Biochemist: A cysteine with arginines close on either side stands out in one loop of this target, a 2Fe-2S iron-sulfur cluster-binding protein from Flavobacteriaceae.

The target sequence is MKKITIGESSFEFKKGTSMSDLYDFDTVIPFQCLKGRCGRCLVKTNYGDLGEITSKEKKLLKRLGFSIEEHRLLCQCTLEENSEVLPVLI

The starting nanobody is QVKLEESGGGLVQAGGSLRLSCAASGRTDIIFFVGWFRQTPGKERELVAAIAWDSDRTHYADSVKGRFTISRDNAKSTVYLQMNSLKPEDTAVYYCAAYDDRSGDLYWGPGTQVTVSS

Modelled complex:
Amino acid sequence: MKKITIGESSFEFKKGTSMSDLYDFDTVIPFQCLKGRCGRCLVKTNYGDLGEITSKEKKLLKRLGFSIEEHRLLCQCTLEENSEVLPVLI
Amino acid sequence: QVKLEESGGGLVQAGGSLRLSCAASGRTDIIFFVGWFRQTPGKERELVAAIAWDSDRTHYADSVKGRFTISRDNAKSTVYLQMNSLKPEDTAVYYCAAYDDRSGDLYWGPGTQVTVSS
């Protein structure tokens, strides 16, 4: 099991689980499209491994002006190692 | 749609301050966040600061943290950028943009010039 920490909340999943599964949990992240198109799942990464950034995710982050070095769209992530993210605009 | 109009740009000495305003009108109910971007000739636009439309959550570029403050007046549907301790490197055209997360569209203002002399 690997842990994802979102602000002050934590959840456990098997390694490689899609973070879109958090849609069904009570988190502060306002998931909407789950397809990397809307940007509502924008987070700042603190530490961990959330899998490879998708080309769709990279395009949206760059268009909105958020660095791909520090930010992810959580719905496009997979939980590969224990990780921590912080909400940005919620 | 959403219409944006910037004001408050101008010429200022290094170390000085300016306050930019971005007045939003039209379909403001679609806005997820408003950002201030800036652009110098030959460079891409960069995000300077952003504020959520329905909360006080903000984001700043590292180059402006501690010097710039973004804020919003809900009664006036206006977003502000208070720019303090200005440097010549802050010289740029500043644009406000509103992001509609449902359509994926950015709505841009026409821009306002900020020039910081040394």

How does that cysteine figure in the site?

Structural biologist: With both chains numbered sequentially, it is target Cys38, between Arg37 and Arg40. The site also includes helical Arg63 and Leu64, then Phe66 and the tail from Val88 to Ile90. All structures and binding effects here are computed, not measured. Each step is compared with the parent, the best design so far.

Biochemist: If the binder acquires Asp101 to Ser in CDR3, which way does binding move?

Structural biologist: Upward, by prediction, so Ser101 is carried forward. Aspartate makes a salt bridge with target Arg40, hydrogen-bonds to Gln32 and touches Cys38. Serine simply rests against Arg40 and hydrogen-bonds to it. Perhaps the salt bridge doesn't repay the cost of stripping water from a carboxylate.

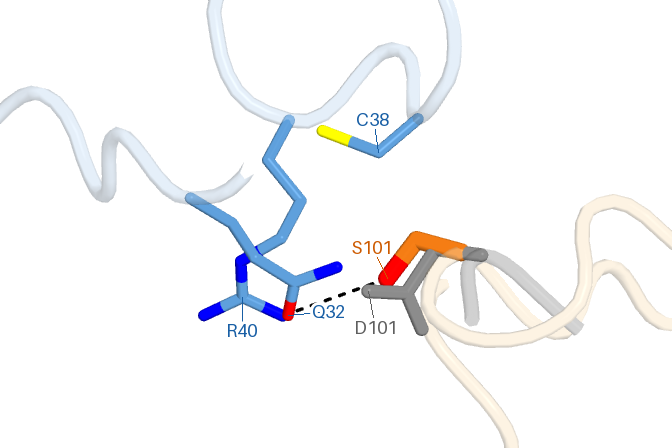
Asp101 to Ser near target Gln32, Cys38 and Arg40, with the old side chain gray, the new one orange and target residues blue. Each close-up shows one of several predicted models, with close polar atoms joined by dashes; only those that persist from model to model count as bonds in the text.

Biochemist: Will Ala50 to Ser in CDR2, with Gly104 to Ser in CDR3, bind worse?

Structural biologist: Yes, far worse in the prediction. Ser104 adds a hydrogen bond to the target's Arg37 backbone, but Ser50 only grazes Leu89, where alanine sits snugly, and binder Phe33 loses target Phe66. A hydroxyl may disturb that oily patch, though neither substitution is isolated.

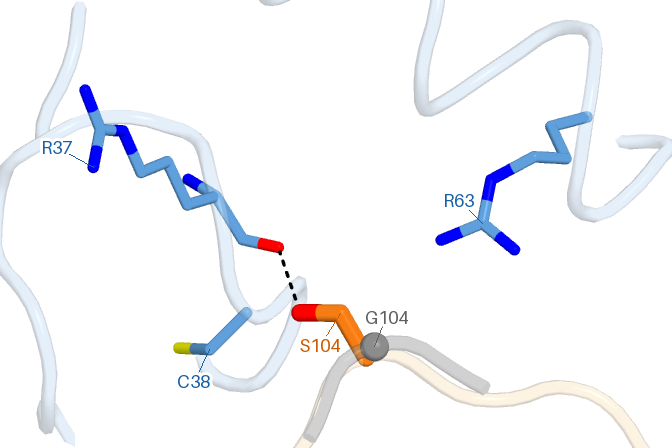
Gly104 to Ser near target Arg37, Cys38 and Arg63.

Biochemist: Assess whether Asp54 to Tyr in CDR2, with Ser101 to Asp, damages binding.

Structural biologist: It does; predicted binding suffers. Neither residue at 54 holds a steady contact. Asp101 restores the salt bridge to target Arg40 in place of serine's hydrogen bond, so the decline fits the first step.

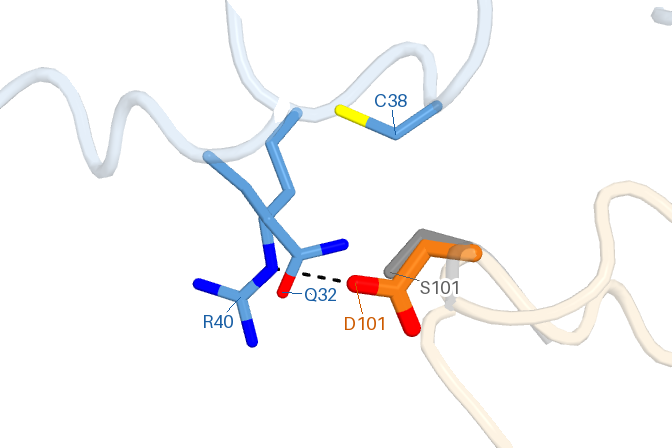
Ser101 to Asp near target Gln32, Cys38 and Arg40.

Biochemist: Does binding survive Arg57 to Thr in CDR2, together with Gly104 to Tyr?

Structural biologist: Yes, it is predicted to improve, and both enter the parent. Arginine lies along the target's tail; threonine still touches Val88 and Leu89 and hydrogen-bonds to the Ile90 backbone. Tyr104 keeps glycine's backbone hydrogen bond to target Arg63 while laying a ring against Arg37 and Cys38. Either could supply the gain.

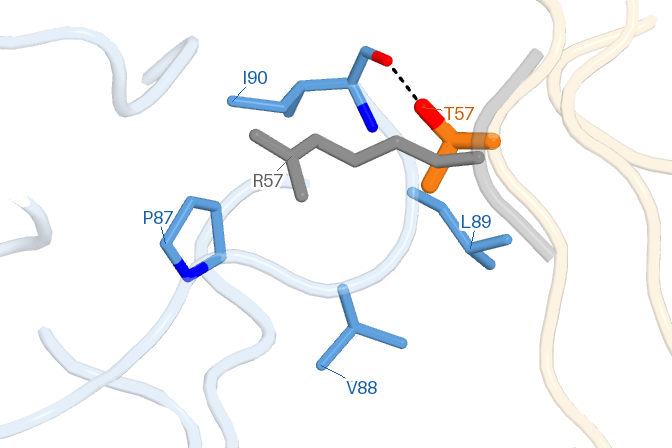
Arg57 to Thr near target Pro87, Val88, Leu89 and Ile90.

Biochemist: Suppose the parent takes Ser101 to Gln. Where does binding go?

Structural biologist: Sharply downward, the prediction says. Glutamine preserves the hydrogen bonds to target Gln32 and Arg40 but no longer nestles against Arg40. The longer side chain probably fits poorly.

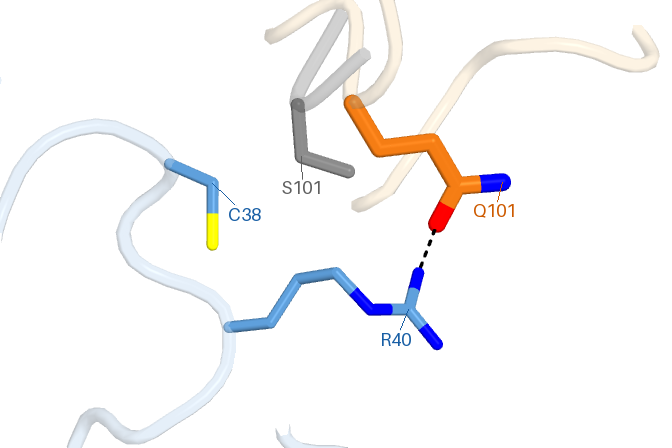
Ser101 to Gln near target Cys38 and Arg40.

Biochemist: Is a variant with Phe32 to Gln in CDR1 and Tyr99 to Trp in CDR3 going to bind worse?

Structural biologist: Yes, it is expected to. Tryptophan retains tyrosine's hydrogen bond to the target's Cys38 backbone and reaches Leu60. But binder Gln32 merely brushes Arg40, which the phenyl ring leans on, and Ser101 loses its hydrogen bond there. Weaker engagement of Arg40 may outweigh the added contact.

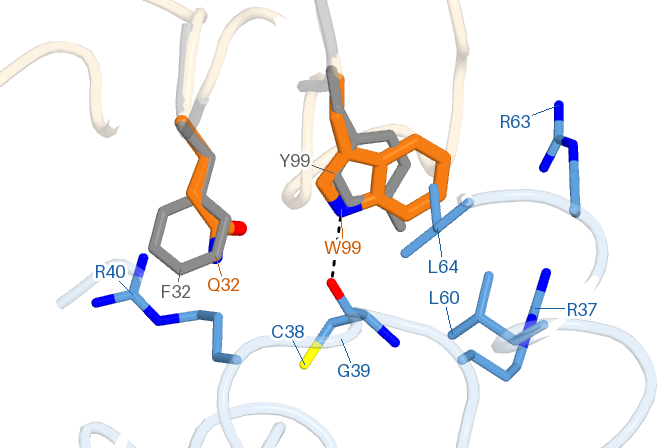
Tyr99 to Trp and Phe32 to Gln near target Cys38, Arg40, Leu60 and Leu64.

Biochemist: Does His59 to Tyr in CDR2, with Tyr104 to Asp, harm binding?

Structural biologist: It does, severely, by prediction, and the variant cannot be placed reliably. In the parent, His59 touches target Phe66 and Val88, and Tyr104 covers Arg37 and Cys38. Crowding at the first position or losing the ring at the second could be responsible.

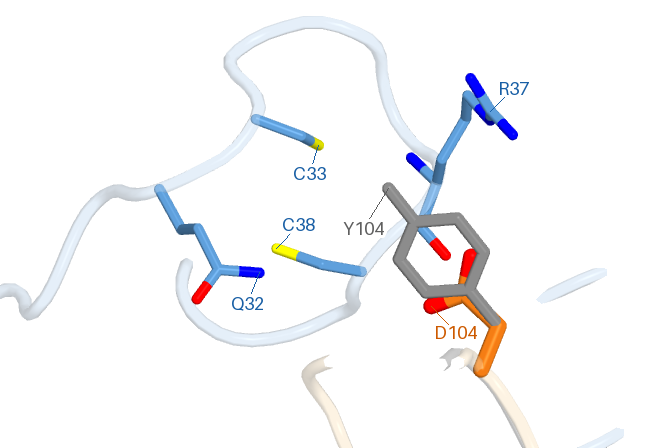
Tyr104 to Asp, overlaid on the parent's pose, near target Arg37 and Cys38.

Biochemist: Does binding come through Tyr99 to Trp plus Tyr104 to Asp intact?

Structural biologist: No, predicted binding falls steeply, again without a trustworthy arrangement. Both tyrosines that meet target Cys38 are replaced. Asp104 is common to these two variants, which makes it suspect despite the positive Arg37 nearby, but it never appears alone.

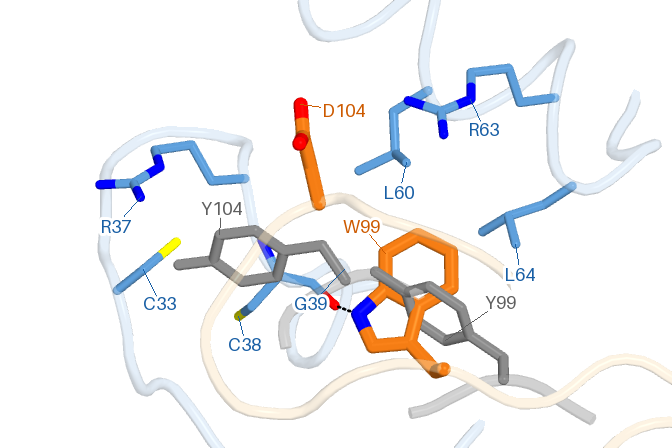
Tyr99 to Trp and Tyr104 to Asp near target Arg37, Cys38 and Leu64.

Biochemist: With Phe33 to Met in CDR1 and Thr57 to Glu, which way does binding move?

Structural biologist: Far downward, as modelled. Phe33 spans target Leu64, Phe66 and Leu89, whereas methionine misses Leu64. Glu57 gives up the hydrogen bond to the Ile90 backbone and brings charge beside nonpolar side chains. Both changes plausibly cost something.

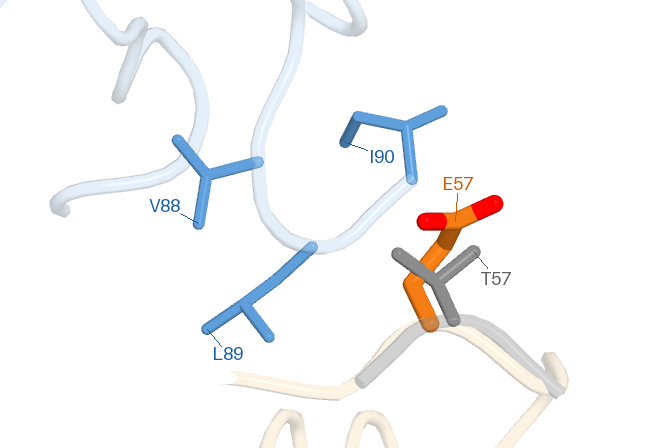
Thr57 to Glu near target Val88, Leu89 and Ile90.

Biochemist: Will Ile51 to Val in CDR2, with Tyr104 to Trp, bind worse?

Structural biologist: Yes, the prediction is worse. Either residue at 51 only skims target Leu89, and tryptophan meets Arg37, Cys38 and Arg63 as tyrosine does. The contacts don't explain the decline.

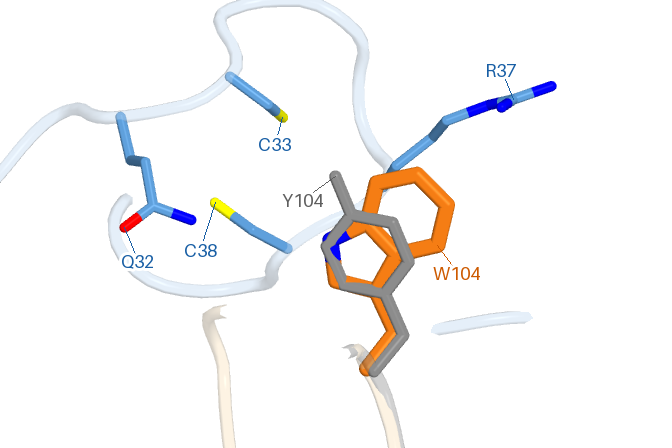
Tyr104 to Trp near target Gln32, Cys33, Arg37 and Cys38.

Biochemist: Assess whether Tyr99 to Phe damages binding.

Structural biologist: It does; computed binding weakens. The ring still contacts target Cys38 and Leu64, but without the hydroxyl there is no hydrogen bond to the Cys38 backbone. Binder Ser101 also loses its bond to Arg40, so the hydroxyl may help position CDR3.

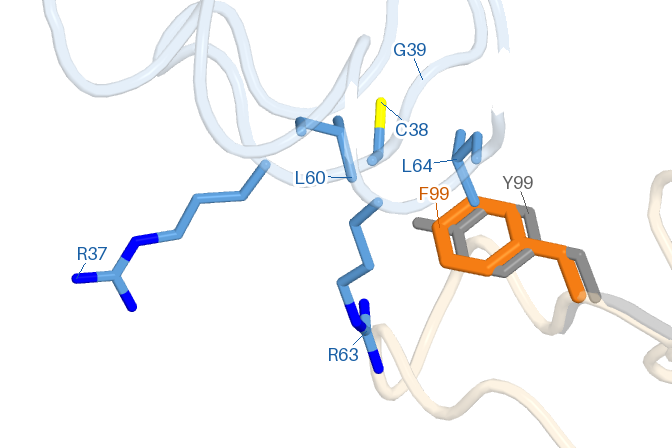
Tyr99 to Phe near target Cys38 and Leu64.

Biochemist: Does binding survive Phe32 to Tyr with Thr57 to Ser?

Structural biologist: Yes, it improves in the prediction, and this becomes the parent. Tyr32 keeps a ring against target Arg40. Ser57 lets go of Val88 but hydrogen-bonds to the backbone of Leu89 as well as Ile90, and binder Ala50 settles against Leu89. Dropping the methyl may allow a closer approach, though the credit can't be divided.

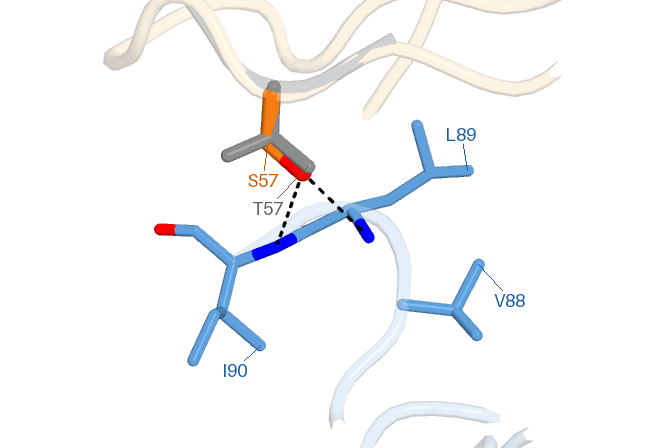
Thr57 to Ser near target Val88, Leu89 and Ile90.

Biochemist: If that parent acquires Tyr99 to Asp, where does binding go?

Structural biologist: Steeply downward, most likely; no dependable complex is predicted. Aspartate presumably can neither fill the space between target Cys38 and Leu64 nor donate tyrosine's hydrogen bond.

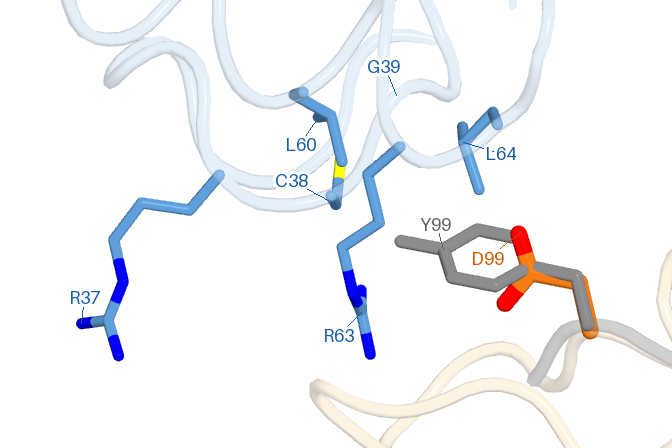
Tyr99 to Asp, overlaid on the parent's pose, near target Cys38 and Leu64.

Biochemist: Is Ser101 to Thr with Tyr104 to Arg going to bind worse?

Structural biologist: No, about equally by prediction, so the parent stays. Threonine trades the hydrogen bond to target Arg40 for contact with Cys38. Arg104 loses Cys38 but still lies against Arg37, despite their like charges. Both may be tolerated, or their effects may cancel.

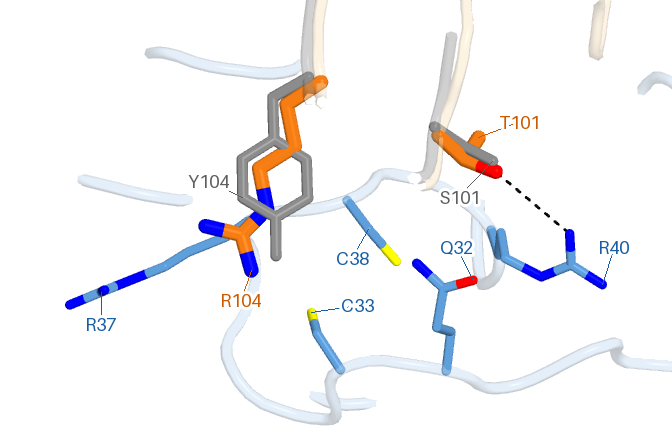
Tyr104 to Arg and Ser101 to Thr near target Arg37, Cys38 and Arg40.

Biochemist: Does Tyr32 to Ile with Phe33 to Asn harm binding?

Structural biologist: It does, heavily, in the prediction, leaving the placement uncertain. CDR1 loses the ring against target Arg40 and the one spanning Leu64, Phe66 and Leu89. Small, polar asparagine seems a poor match for that patch.

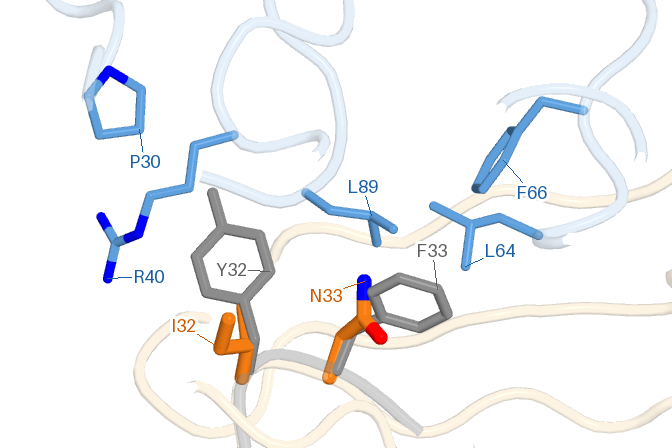
Phe33 to Asn and Tyr32 to Ile, overlaid on the parent's pose, near target Arg40, Leu64, Phe66 and Leu89.

Biochemist: Does binding withstand Phe33 to Leu with Arg102 to Asp in CDR3?

Structural biologist: No, it is predicted to weaken greatly, with no convincing fit. Asp102 should relieve the like-charge pairing with target Arg40, so I suspect leucine cannot cover what Phe33 does. That remains an inference, since both change together.

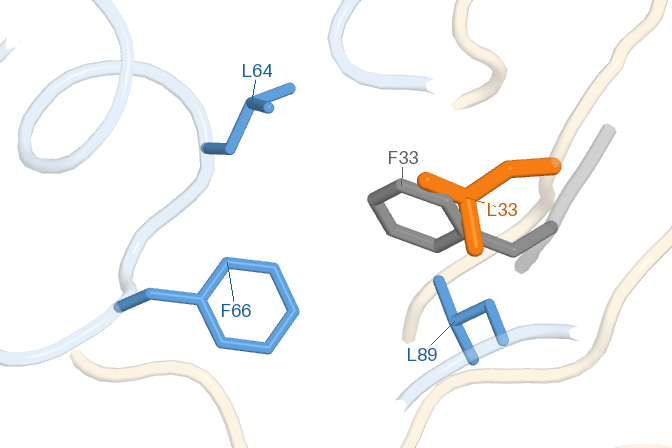
Phe33 to Leu near target Leu64, Phe66 and Leu89.

Biochemist: Given Tyr32 to Ser and Ser57 to Leu, which way does binding move?

Structural biologist: A long way down, as computed, and the orientation is unresolved. Ser32 offers target Arg40 no ring, and Leu57 has no hydroxyl for the Leu89 and Ile90 backbone. Either loss could matter.

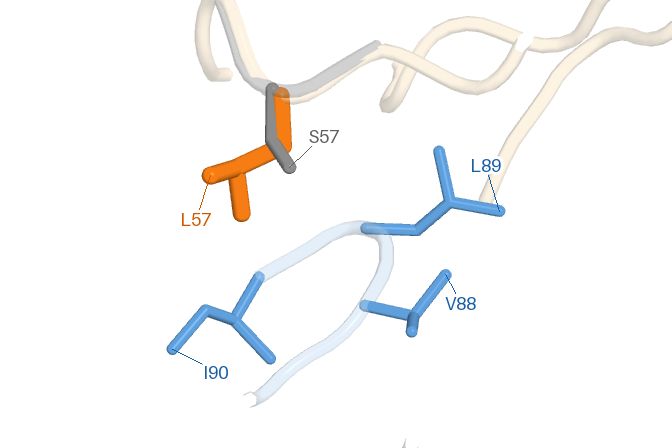
Ser57 to Leu, overlaid on the parent's pose, near target Val88, Leu89 and Ile90.

Biochemist: Will Tyr99 to His bind worse?

Structural biologist: Yes, much worse by prediction. Histidine keeps the hydrogen bond to the target's Cys38 backbone and touches Leu64, but no longer presses against Cys38. Elsewhere, binder Tyr32 gains Leu89, while Phe33 loses Phe66 and Ser57 and Ser101 lose hydrogen bonds. The smaller ring seems to shift the whole interface.

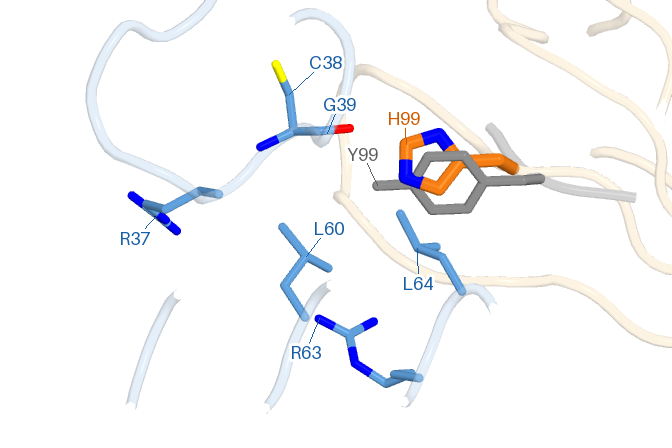
Tyr99 to His near target Cys38 and Leu64.

Biochemist: Which design comes out best?

Structural biologist: The one carrying Phe32 to Tyr, Arg57 to Ser, Asp101 to Ser and Gly104 to Tyr. It has a confidently modelled interface and is predicted to bind far better than the start.

Its sequence is QVKLEESGGGLVQAGGSLRLSCAASGRTDIIYFVGWFRQTPGKERELVAAIAWDSDSTHYADSVKGRFTISRDNAKSTVYLQMNSLKPEDTAVYYCAAYDSRSYDLYWGPGTQVTVSS

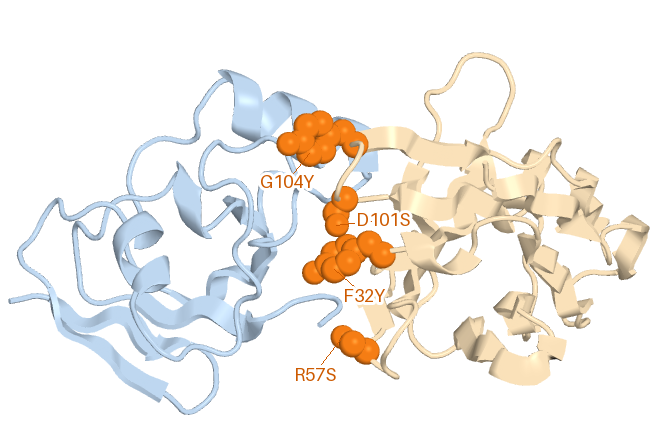
The final complex, with the target pale blue, the binder pale orange and the side chains that differ from the start as orange spheres.

Biochemist: So what does this target want from a binder?

Structural biologist: Around target Cys38, the predictions favor tyrosine at binder 99, apparently for both its ring size and its hydroxyl, and a small, neutral hydroxyl side chain at 101. They also favor an aromatic ring at 32 against target Arg40 and tyrosine at 104 against Arg37, although arginine may serve at 104.

Across the target's Leu64, Phe66 and Leu89 patch, they favor binder Phe33, supported by Ala50 and framework Phe37 and Leu47. Serine at 57 suits the backbone of the target's tail. Apart from 99 and 101, these preferences rest on paired substitutions or unchanged contacts, so they are less certain.

The predictions argue against giving up the rings at 32, 33 and 99, putting a long side chain at 57 or 101, or placing aspartate at 99, 101 or 104 just because the target has arginines nearby.